# Mutating an antibody Fv against a bacterial PqqD family protein

The target is a bacterial PqqD family protein.

Target sequence: MSTVMGKRVKKVSQNYMDTVMHHNPEYKWSVNEDGIVVIDVINKGIHHKIAQKFFHKPETSHISLDKHGSKLWISIDGSKTVYDILNIMSDAFPDEKKYMLNRVIAFMQTLQNNKFIYADTNKKQQ

Starting Fv, with each chain numbered sequentially: VH: QVQLVQSGAEVKKPGASVKVSCKASGYNFLDDLVNWVRQAPRQGLEWMGMIDPYDGETRYAQKFKDRVTMTRDTSTSTVYMELSSLRSEDTAVYYCARDDIGDIDGIIIDYWGQGTLVTVSS VL: DIVMTQTPLSLSVTPGQPASISCRSSESLLLFDEKNYLYWYLHKPGQPPQLLIYLASKRASGVPDRFSGSGSGTDFTLKISRVEAEDVGVYYCMQNKKLPFTFGGGTKVEIK

Predicted complex (target, then binder):
């Protein structure tokens, strides 16, 4: 982290990088034979509008992640920080290392906004 | 304002080397990558490689890997591209271009140098 | 390497008429962050390339709104709603999903 101080002008919050993410247990998922994560989404509530438009209100939608998304998803284990996951992704895709921060942050935010993952608060309780 | 100023045109014989400079100004030199792209006469654009001025790390296209060396001088905010064992097909205009890798909107390779013509002839 | 195929190779356009340029990639440019890593450049004679469109559909600063980009995955389009004399040059698509970065073969746009 400190070795890239010149890049901090374009960075995300340090508090976000220290955040630990969890899979939302309401969404079941599996890994198919190609190593791709498939997330099962039961079509309920407001999120049905996109599925209703394209799928005639199917009971369950299956969202397949790509190779990168699958690696990132599997790395979320309730103990790794966003920073740890960035390092895992950078190691798995070393030719993309210089671009990986923005890509990981964007995907994490998408997963959070759709409630597929949630963050631990950084609160310290007694 | 971002500016990349390249060294002047070069004429070389086959087998020689050429070293093109690219001086950056108007931004923090250490924050962004520099890419090198060339265009041979009547040909398209071809990516050659990149350098991170912060740590000097490079990535080269496989086609050039054995003949290209990219370096930087942080004291003068200048990057260099050296291509060795020149052939007539290396005749091209060589461009450096800034890569704003930290841009949250995803803009990359946005500012280009004016280009440096390298002519390789016997 | 990701192969980028542009069509047509050239266009001759009456001023004020629309133009459309296609770019097809050999693999999807849609990445896990839901962005398409596809860029459009204009290379005018005697000038360096100029970025027009980034991430498939976003106009770079200072680029007129007659330029628009669309598409996803492997099929992308650059449209010029009204071609002007200053739009003459060679248009390139480029991908930066993975190294090496690769460009399309170019589409020459001329005024007839």
């Amino acid at each position: 982290m400190s070795t890239v101080m010149g890049k901090r002008v374009k960075k995300v919050s340090q508090n976000y990088m220290d955040t630990v993410m969890h899979h939302n247990p309401e969404y079941k998922w599996s890994v198919n034979e190609d190593g791709i994560v498939v997330i099962d989404v039961i079509n309920k509530g407001i999120h049905h509008k996109i599925a209703q438009k394209f799928f005639h209100k199917p009971e369950t939608s299956h969202i397949s992640l790509d190779k990168h998304g699958s690696k990132l998803w599997i790395s979320i284990d309730g103990s790794k920080t966003v920073y740890d996951i960035l390092n895992i992704m950078s190691d798995a895709f070393p030719d993309e290392k210089k671009y990986m921060l923005n890509r990981v942050i964007a995907f994490m935010q998408t997963l959070q906004n759709n409630k597929f993952i949630y963050a631990d608060t950084n609160k310290k309780q007694q | 304002q971002v500016q990349l100023v390249q060294s002047g045109a070069e004429v070389k014989k086959p087998g020689a080397s050429v070293k093109v400079s690219c001086k950056a100004s108007g931004y923090n030199f250490l924050d962004d990558l520099v890419n090198w792209v060339r265009q041979a006469p009547r040909q398209g654009l071809e990516w050659m490689g990149m350098i991170d001025p912060y740590d000097g790390e490079t990535r080269y296209a496989q086609k050039f890997k054995d003949r290209v060396t990219m370096t930087r001088d942080t004291s003068t905010s200048t990057v260099y591209m050296e291509l060795s064992s020149l052939r007539s097909e290396d005749t091209a205009v060589y461009y450096c271009a800034r890569d704003d890798i930290g841009d949250i909107d995803g803009i990359i390779i946005d500012y280009w140098g004016q280009g440096t013509l390298v002519t390789v002839s016997s | 390497d990701i192969v980028m195929t542009q069509t047509p190779l050239s266009l001759s356009v009456t001023p004020g008429q629309p133009a459309s340029i296609s770019c097809r990639s050999s693999e999807s440019l849609l990445l896990f962050d839901e962005k398409n890593y596809l860029y459009w450049y204009l290379h005018k004679p005697g000038q360096p390339p100029q970025l027009l469109i980034y991430l498939a559909s976003k106009r770079a600063s200072g680029v007129p709104d007659r330029f628009s980009g669309s598409g996803s995955g492997t099929d992308f389009t650059l449209k010029i709603s009204r071609v002007e004399a200053e739009d003459v040059g060679v248009y390139y698509c480029m991908q930066n999903k993975k190294l090496p970065f690769t460009f399309g073969g170019g589409t020459k746009v001329e005024i007839k």

All structures and binding effects here are computed, and none is measured.

## Heavy Asp103→Tyr

If heavy Asp103→Tyr is made, the binder is predicted to bind about as well as the starting design. This CDR-H3 residue hydrogen bonds to target Asn102 through the backbone before and after, which may explain why a very different side chain is tolerated. The starting design remains the current lead.

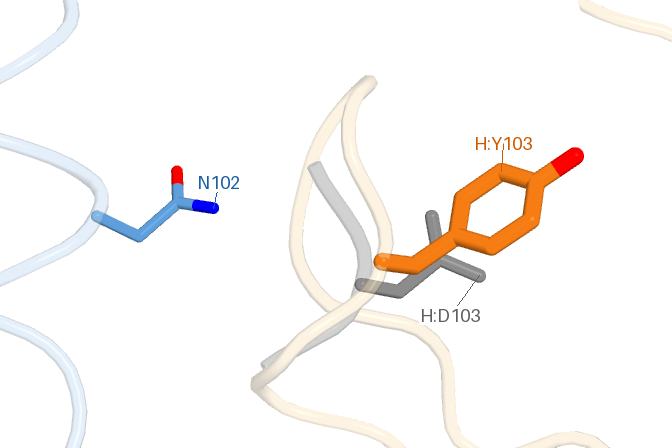
Heavy Asp103→Tyr beside target Asn102, with the old side chain gray, the new one orange and the target blue. These views use one predicted model apiece and draw its polar contacts as dashes; the discussion ignores those that don't recur across predictions.

## Heavy Leu30→Ile

Heavy Leu30→Ile has essentially no effect on predicted binding. Either isomer only grazes target Lys7 from CDR-H1, so moving the branch point has little to disturb. Leucine stays.

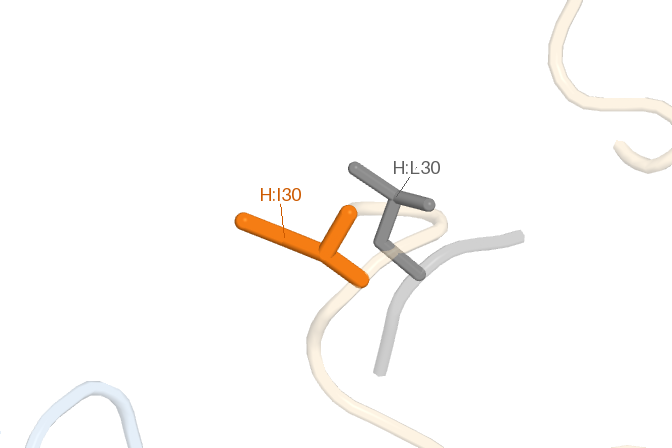
Heavy Leu30→Ile, with no target residue near enough to draw.

## Heavy Asp52→Trp

The heavy Asp52→Trp variant is expected to bind far less avidly than the current lead. In CDR-H2, the aspartate forms salt bridges with target Lys7 and Lys98 and rests against the latter. With tryptophan, the complex cannot be modelled reliably. Losing the charge and adding a bulky ring between the lysines are both plausible causes, and the mutation is dropped.

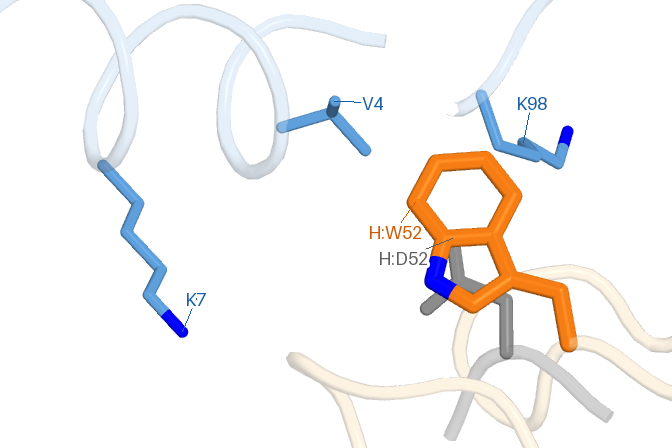
Heavy Asp52→Trp with target Val4, Lys7 and Lys98.

## Heavy Tyr54→Phe

When heavy Tyr54→Phe is applied, predicted binding persists much as before. The CDR-H2 tyrosine brushes target Ser2, Thr3 and Met5, while phenylalanine brushes target Arg8. The hydroxyl seems to contribute little to such loose contacts, and the current lead is unchanged.

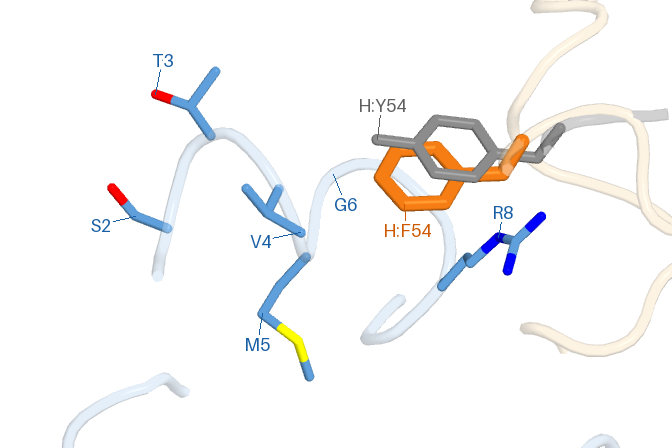
Heavy Tyr54→Phe near target Ser2 through Gly6 and Arg8.

## Light Leu99→Asn

Binding with light Leu99→Asn is expected to hold. The CDR-L3 leucine lies against target Asp95, which asparagine hardly reaches, and light Asn96 loses its backbone hydrogen bond to target Arg103. Neither contact appears essential here. The variant is not carried forward.

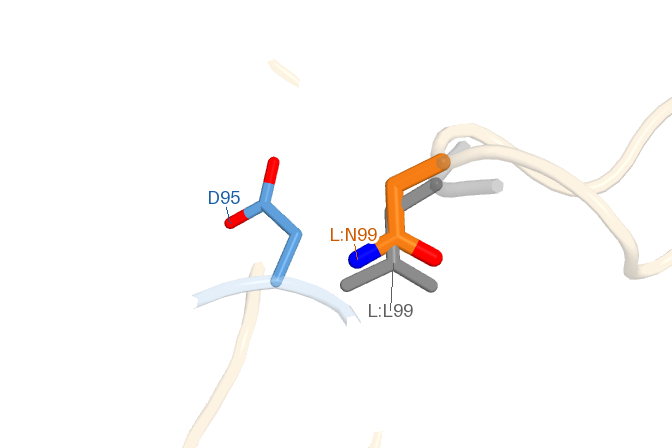
Light Leu99→Asn beside target Asp95.

## Heavy Asp100→Asn

If heavy Asp100→Asn is made, the binder is predicted to bind about equally well. The aspartate's salt bridge to target Lys10 disappears, and the neutral amide finds no lasting partner. This CDR-H3 ion pair seems dispensable, as can happen when water competes well for both charges. The current lead stands.

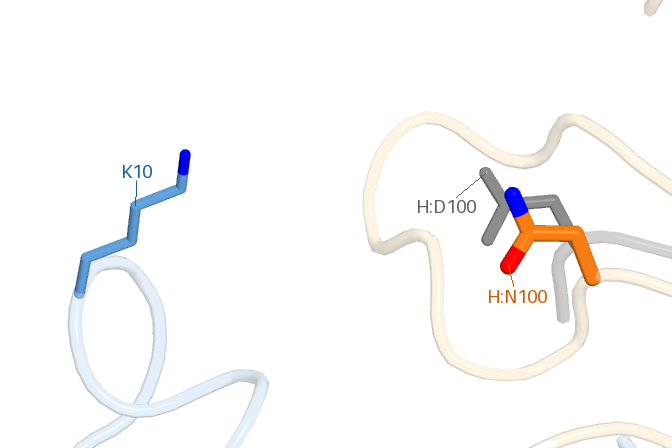
Heavy Asp100→Asn beside target Lys10.

## Heavy Gly102→Thr and heavy Ile104→Pro

Combining heavy Gly102→Thr and Ile104→Pro has no clear effect on modelled binding. Glycine only skims target Lys10 and Asn102, whereas threonine settles against target Lys11. Proline gives up isoleucine's faint contact with target Asn102. The two mutations may each be neutral or may cancel, and neither is kept.

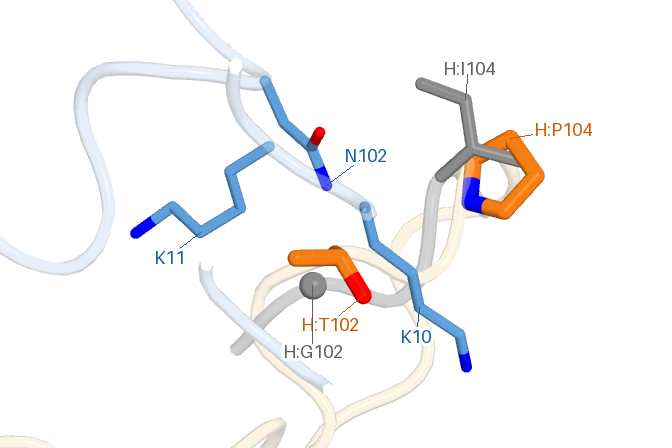
Heavy Gly102→Thr and Ile104→Pro with target Lys10, Lys11 and Asn102.

## Heavy Asp52→Gln and heavy Gly102→Asp

The variant with heavy Asp52→Gln and Gly102→Asp is predicted to bind far less avidly than the current lead. No dependable bound arrangement emerges. Neutral glutamine cannot reproduce the salt bridges to target Lys7 and Lys98, which, alongside the tryptophan result, suggests that heavy position 52 needs its acid. The aspartate at heavy position 102 could also contribute, so the cause is not isolated. Both mutations are dropped.

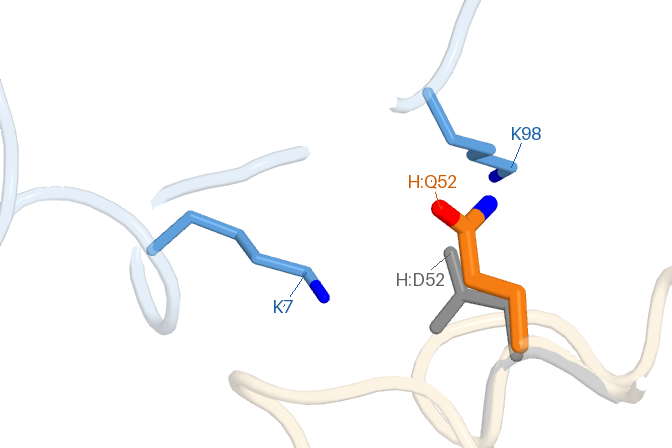
Heavy Asp52→Gln, laid onto the earlier design's pose, with target Lys7 and Lys98.

## Light Tyr37→Glu

When light Tyr37→Glu is applied, binding is expected to weaken sharply. The CDR-L1 tyrosine lies against target Arg103, while the glutamate variant cannot be placed on the target with confidence. An acid might seem a natural partner for arginine, but the ring probably supplies a flat supporting surface that glutamate lacks. Tyrosine stays.

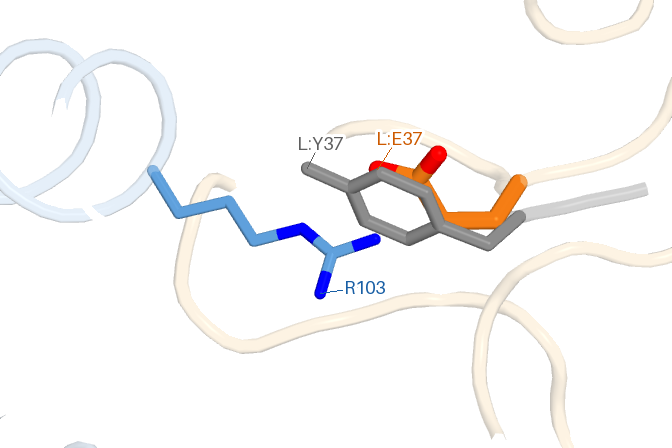
Light Tyr37→Glu beside target Arg103.

## Light Leu30→Val

Predicted binding with light Leu30→Val holds. Neither side chain engages the target consistently, so shortening this CDR-L1 residue takes nothing obvious from the interface. The current lead is still the starting design.

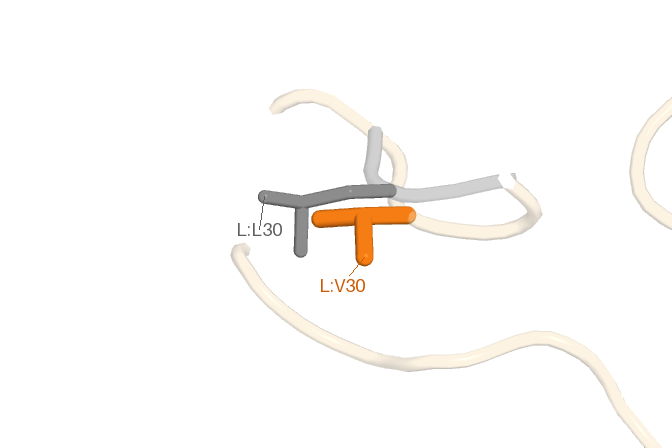
Light Leu30→Val, with no target residue within drawing distance.

## Light Asn96→Thr

If light Asn96→Thr is made, the binder is predicted to bind better. In CDR-L3, the backbone hydrogen bond to target Arg103 gives way to a glancing contact, while heavy Ile107 comes to rest on target Tyr99. These contacts do not explain the gain, since the same packing appears with heavy Asp103→Tyr without benefit. This variant becomes the current lead.

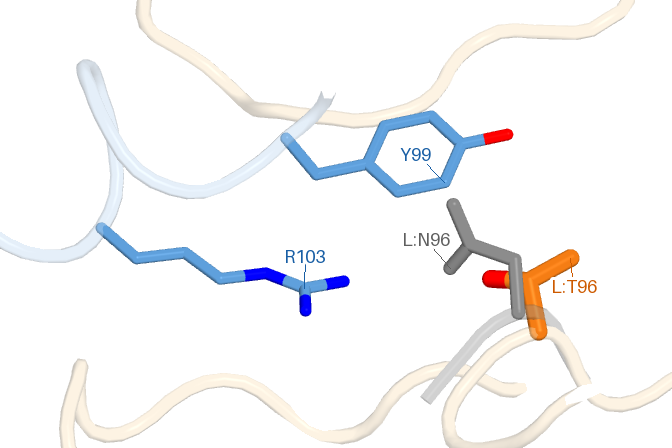
Light Asn96→Thr with target Tyr99 and Arg103.

## Heavy Ile107→Glu and light Asp33→Gly

Adding heavy Ile107→Glu and light Asp33→Gly improves predicted binding. The CDR-H3 glutamate preserves isoleucine's packing against target Tyr99 and adds a salt bridge to target Arg103, one helical turn away. In CDR-L1, aspartate had leaned on that arginine, whereas glycine only grazes target Asp66.

Elsewhere, heavy Ile104 gains packing with target Asn102, light Glu34 meets target Phe107, and light Thr96 forms a backbone hydrogen bond to target Arg103. Packing is lost between heavy Met50 and target Tyr99, light Phe32 and target Met100, and light Leu99 and target Asp95.

Glutamate plausibly suits this site because its methylenes can lie along the ring while its charge reaches the arginine. Glycine may also let its loop resettle, and neither mutation is tested alone. Both join light Thr96 in the current lead.

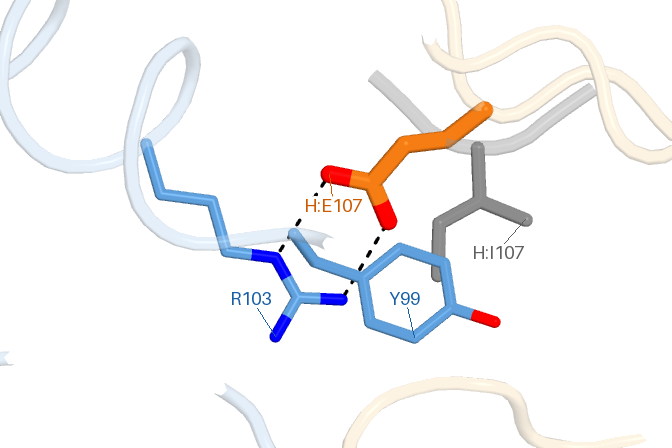
Heavy Ile107→Glu with target Tyr99 and Arg103.

## Light Phe32→Leu and light Phe101→Ala

The variant with light Phe32→Leu and Phe101→Ala is predicted to bind less avidly than the current lead. Leucine keeps the backbone hydrogen bond to target Asp66 and the packing with target His68, Arg103 and Phe107, but loses that with target Gly69, Leu72 and Met89. Alanine gives up the CDR-L3 ring's contact with target Tyr99.

Heavy Met50 and light Thr96 now meet that tyrosine, while heavy Ile104 stops packing against target Asn102. Reduced hydrophobic coverage probably accounts for the decline, though each mutation's share is unknown. Both phenylalanines stay.

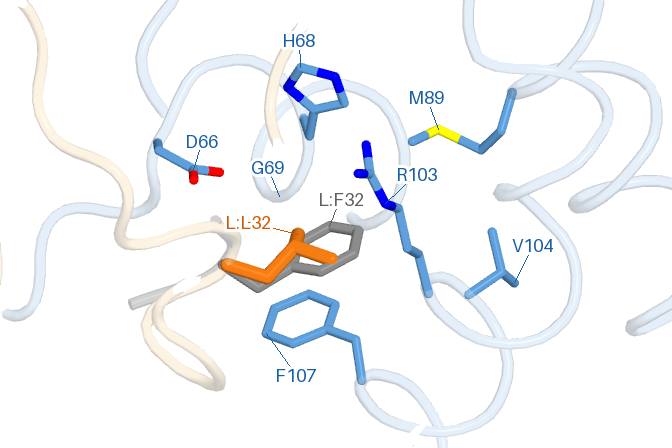
Light Phe32→Leu among target Asp66, His68, Gly69, Met89, Arg103, Val104 and Phe107.

## Heavy Ile104→Val

When heavy Ile104→Val is applied, modelled binding persists at about the same level. Isoleucine sits against target Asn102 and Ile105, whereas valine merely brushes target Lys11. Heavy Asp103 also loses its backbone hydrogen bond to target Asn102, suggesting that this stretch of CDR-H3 is forgiving. The mutation is not adopted.

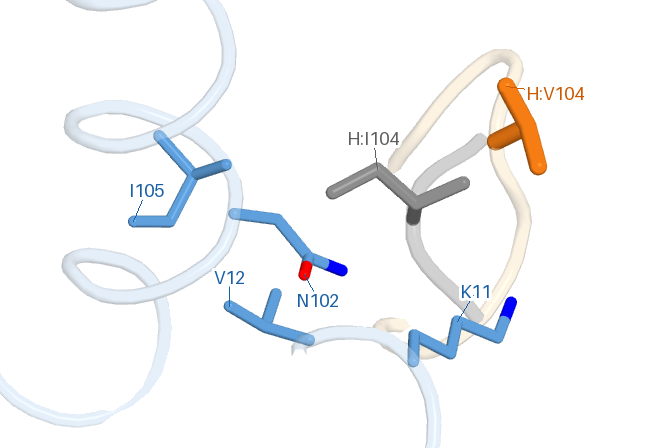
Heavy Ile104→Val with target Lys11, Val12, Asn102 and Ile105.

## Heavy Tyr54→Asp

Binding with heavy Tyr54→Asp is predicted to hold. In the current lead, the tyrosine rests on target Val4 and Lys7, while aspartate makes no persistent contact. Target Arg8 exchanges its bonds to heavy Asp31 and Asp52 for salt bridges to heavy Asp32 and Asp100. Heavy Asp31 gains packing with target Lys10, and heavy Asp99 loses packing with target Tyr99. Nearby acids may compensate by trading partners. The current lead is retained.

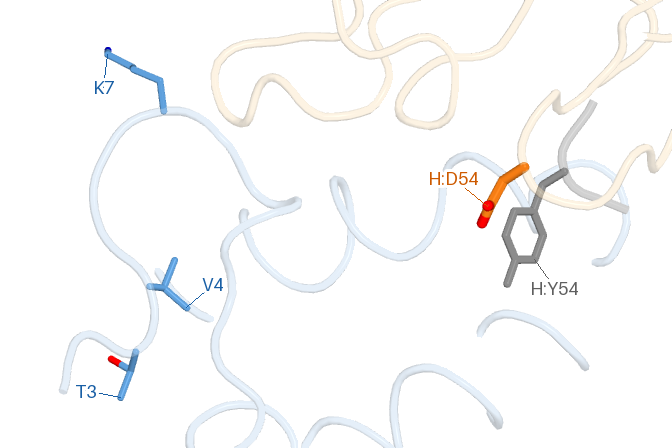
Heavy Tyr54→Asp with target Thr3, Val4 and Lys7.

## The final design

The best design carries light Asn96→Thr, light Asp33→Gly and heavy Ile107→Glu. It is predicted to bind far better than the start, with a confidently modelled interface.

Final sequence: VH: QVQLVQSGAEVKKPGASVKVSCKASGYNFLDDLVNWVRQAPRQGLEWMGMIDPYDGETRYAQKFKDRVTMTRDTSTSTVYMELSSLRSEDTAVYYCARDDIGDIDGEIIDYWGQGTLVTVSS VL: DIVMTQTPLSLSVTPGQPASISCRSSESLLLFGEKNYLYWYLHKPGQPPQLLIYLASKRASGVPDRFSGSGSGTDFTLKISRVEAEDVGVYYCMQTKKLPFTFGGGTKVEIK

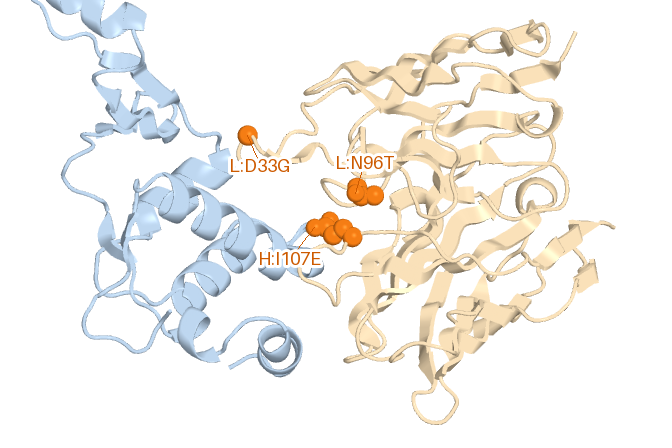
The final complex, with the target pale blue, the binder pale orange and the side chains that differ from the start as orange spheres.

## What this target wants from a binder

The predictions favor acids and aromatic rings around the target helix bearing Lys98, Tyr99 and Arg103. Target Lys98 pairs with heavy Asp52, Asp55 and Glu57. Of these, only heavy Asp52 is varied, and it appears to need its small acidic side chain.

Target Tyr99 takes packing from light Phe101 and a hydrogen bond from heavy Asp99. Target Arg103 appears to prefer the ring of light Tyr37, with charge supplied by heavy Glu107, which is favored in combination with light Gly33. Threonine is preferred over asparagine at light position 96. The large ring of light Phe32 spans the patch around target His68, Leu72, Met89 and Phe107.

The substitutions tried at heavy positions 30, 54, 100, 103 and 104 and light positions 30 and 99 make little predicted difference. The predictions argue against a bulky or neutral replacement for heavy Asp52, an acid in place of light Tyr37, and shrinking light Phe32 and Phe101 together.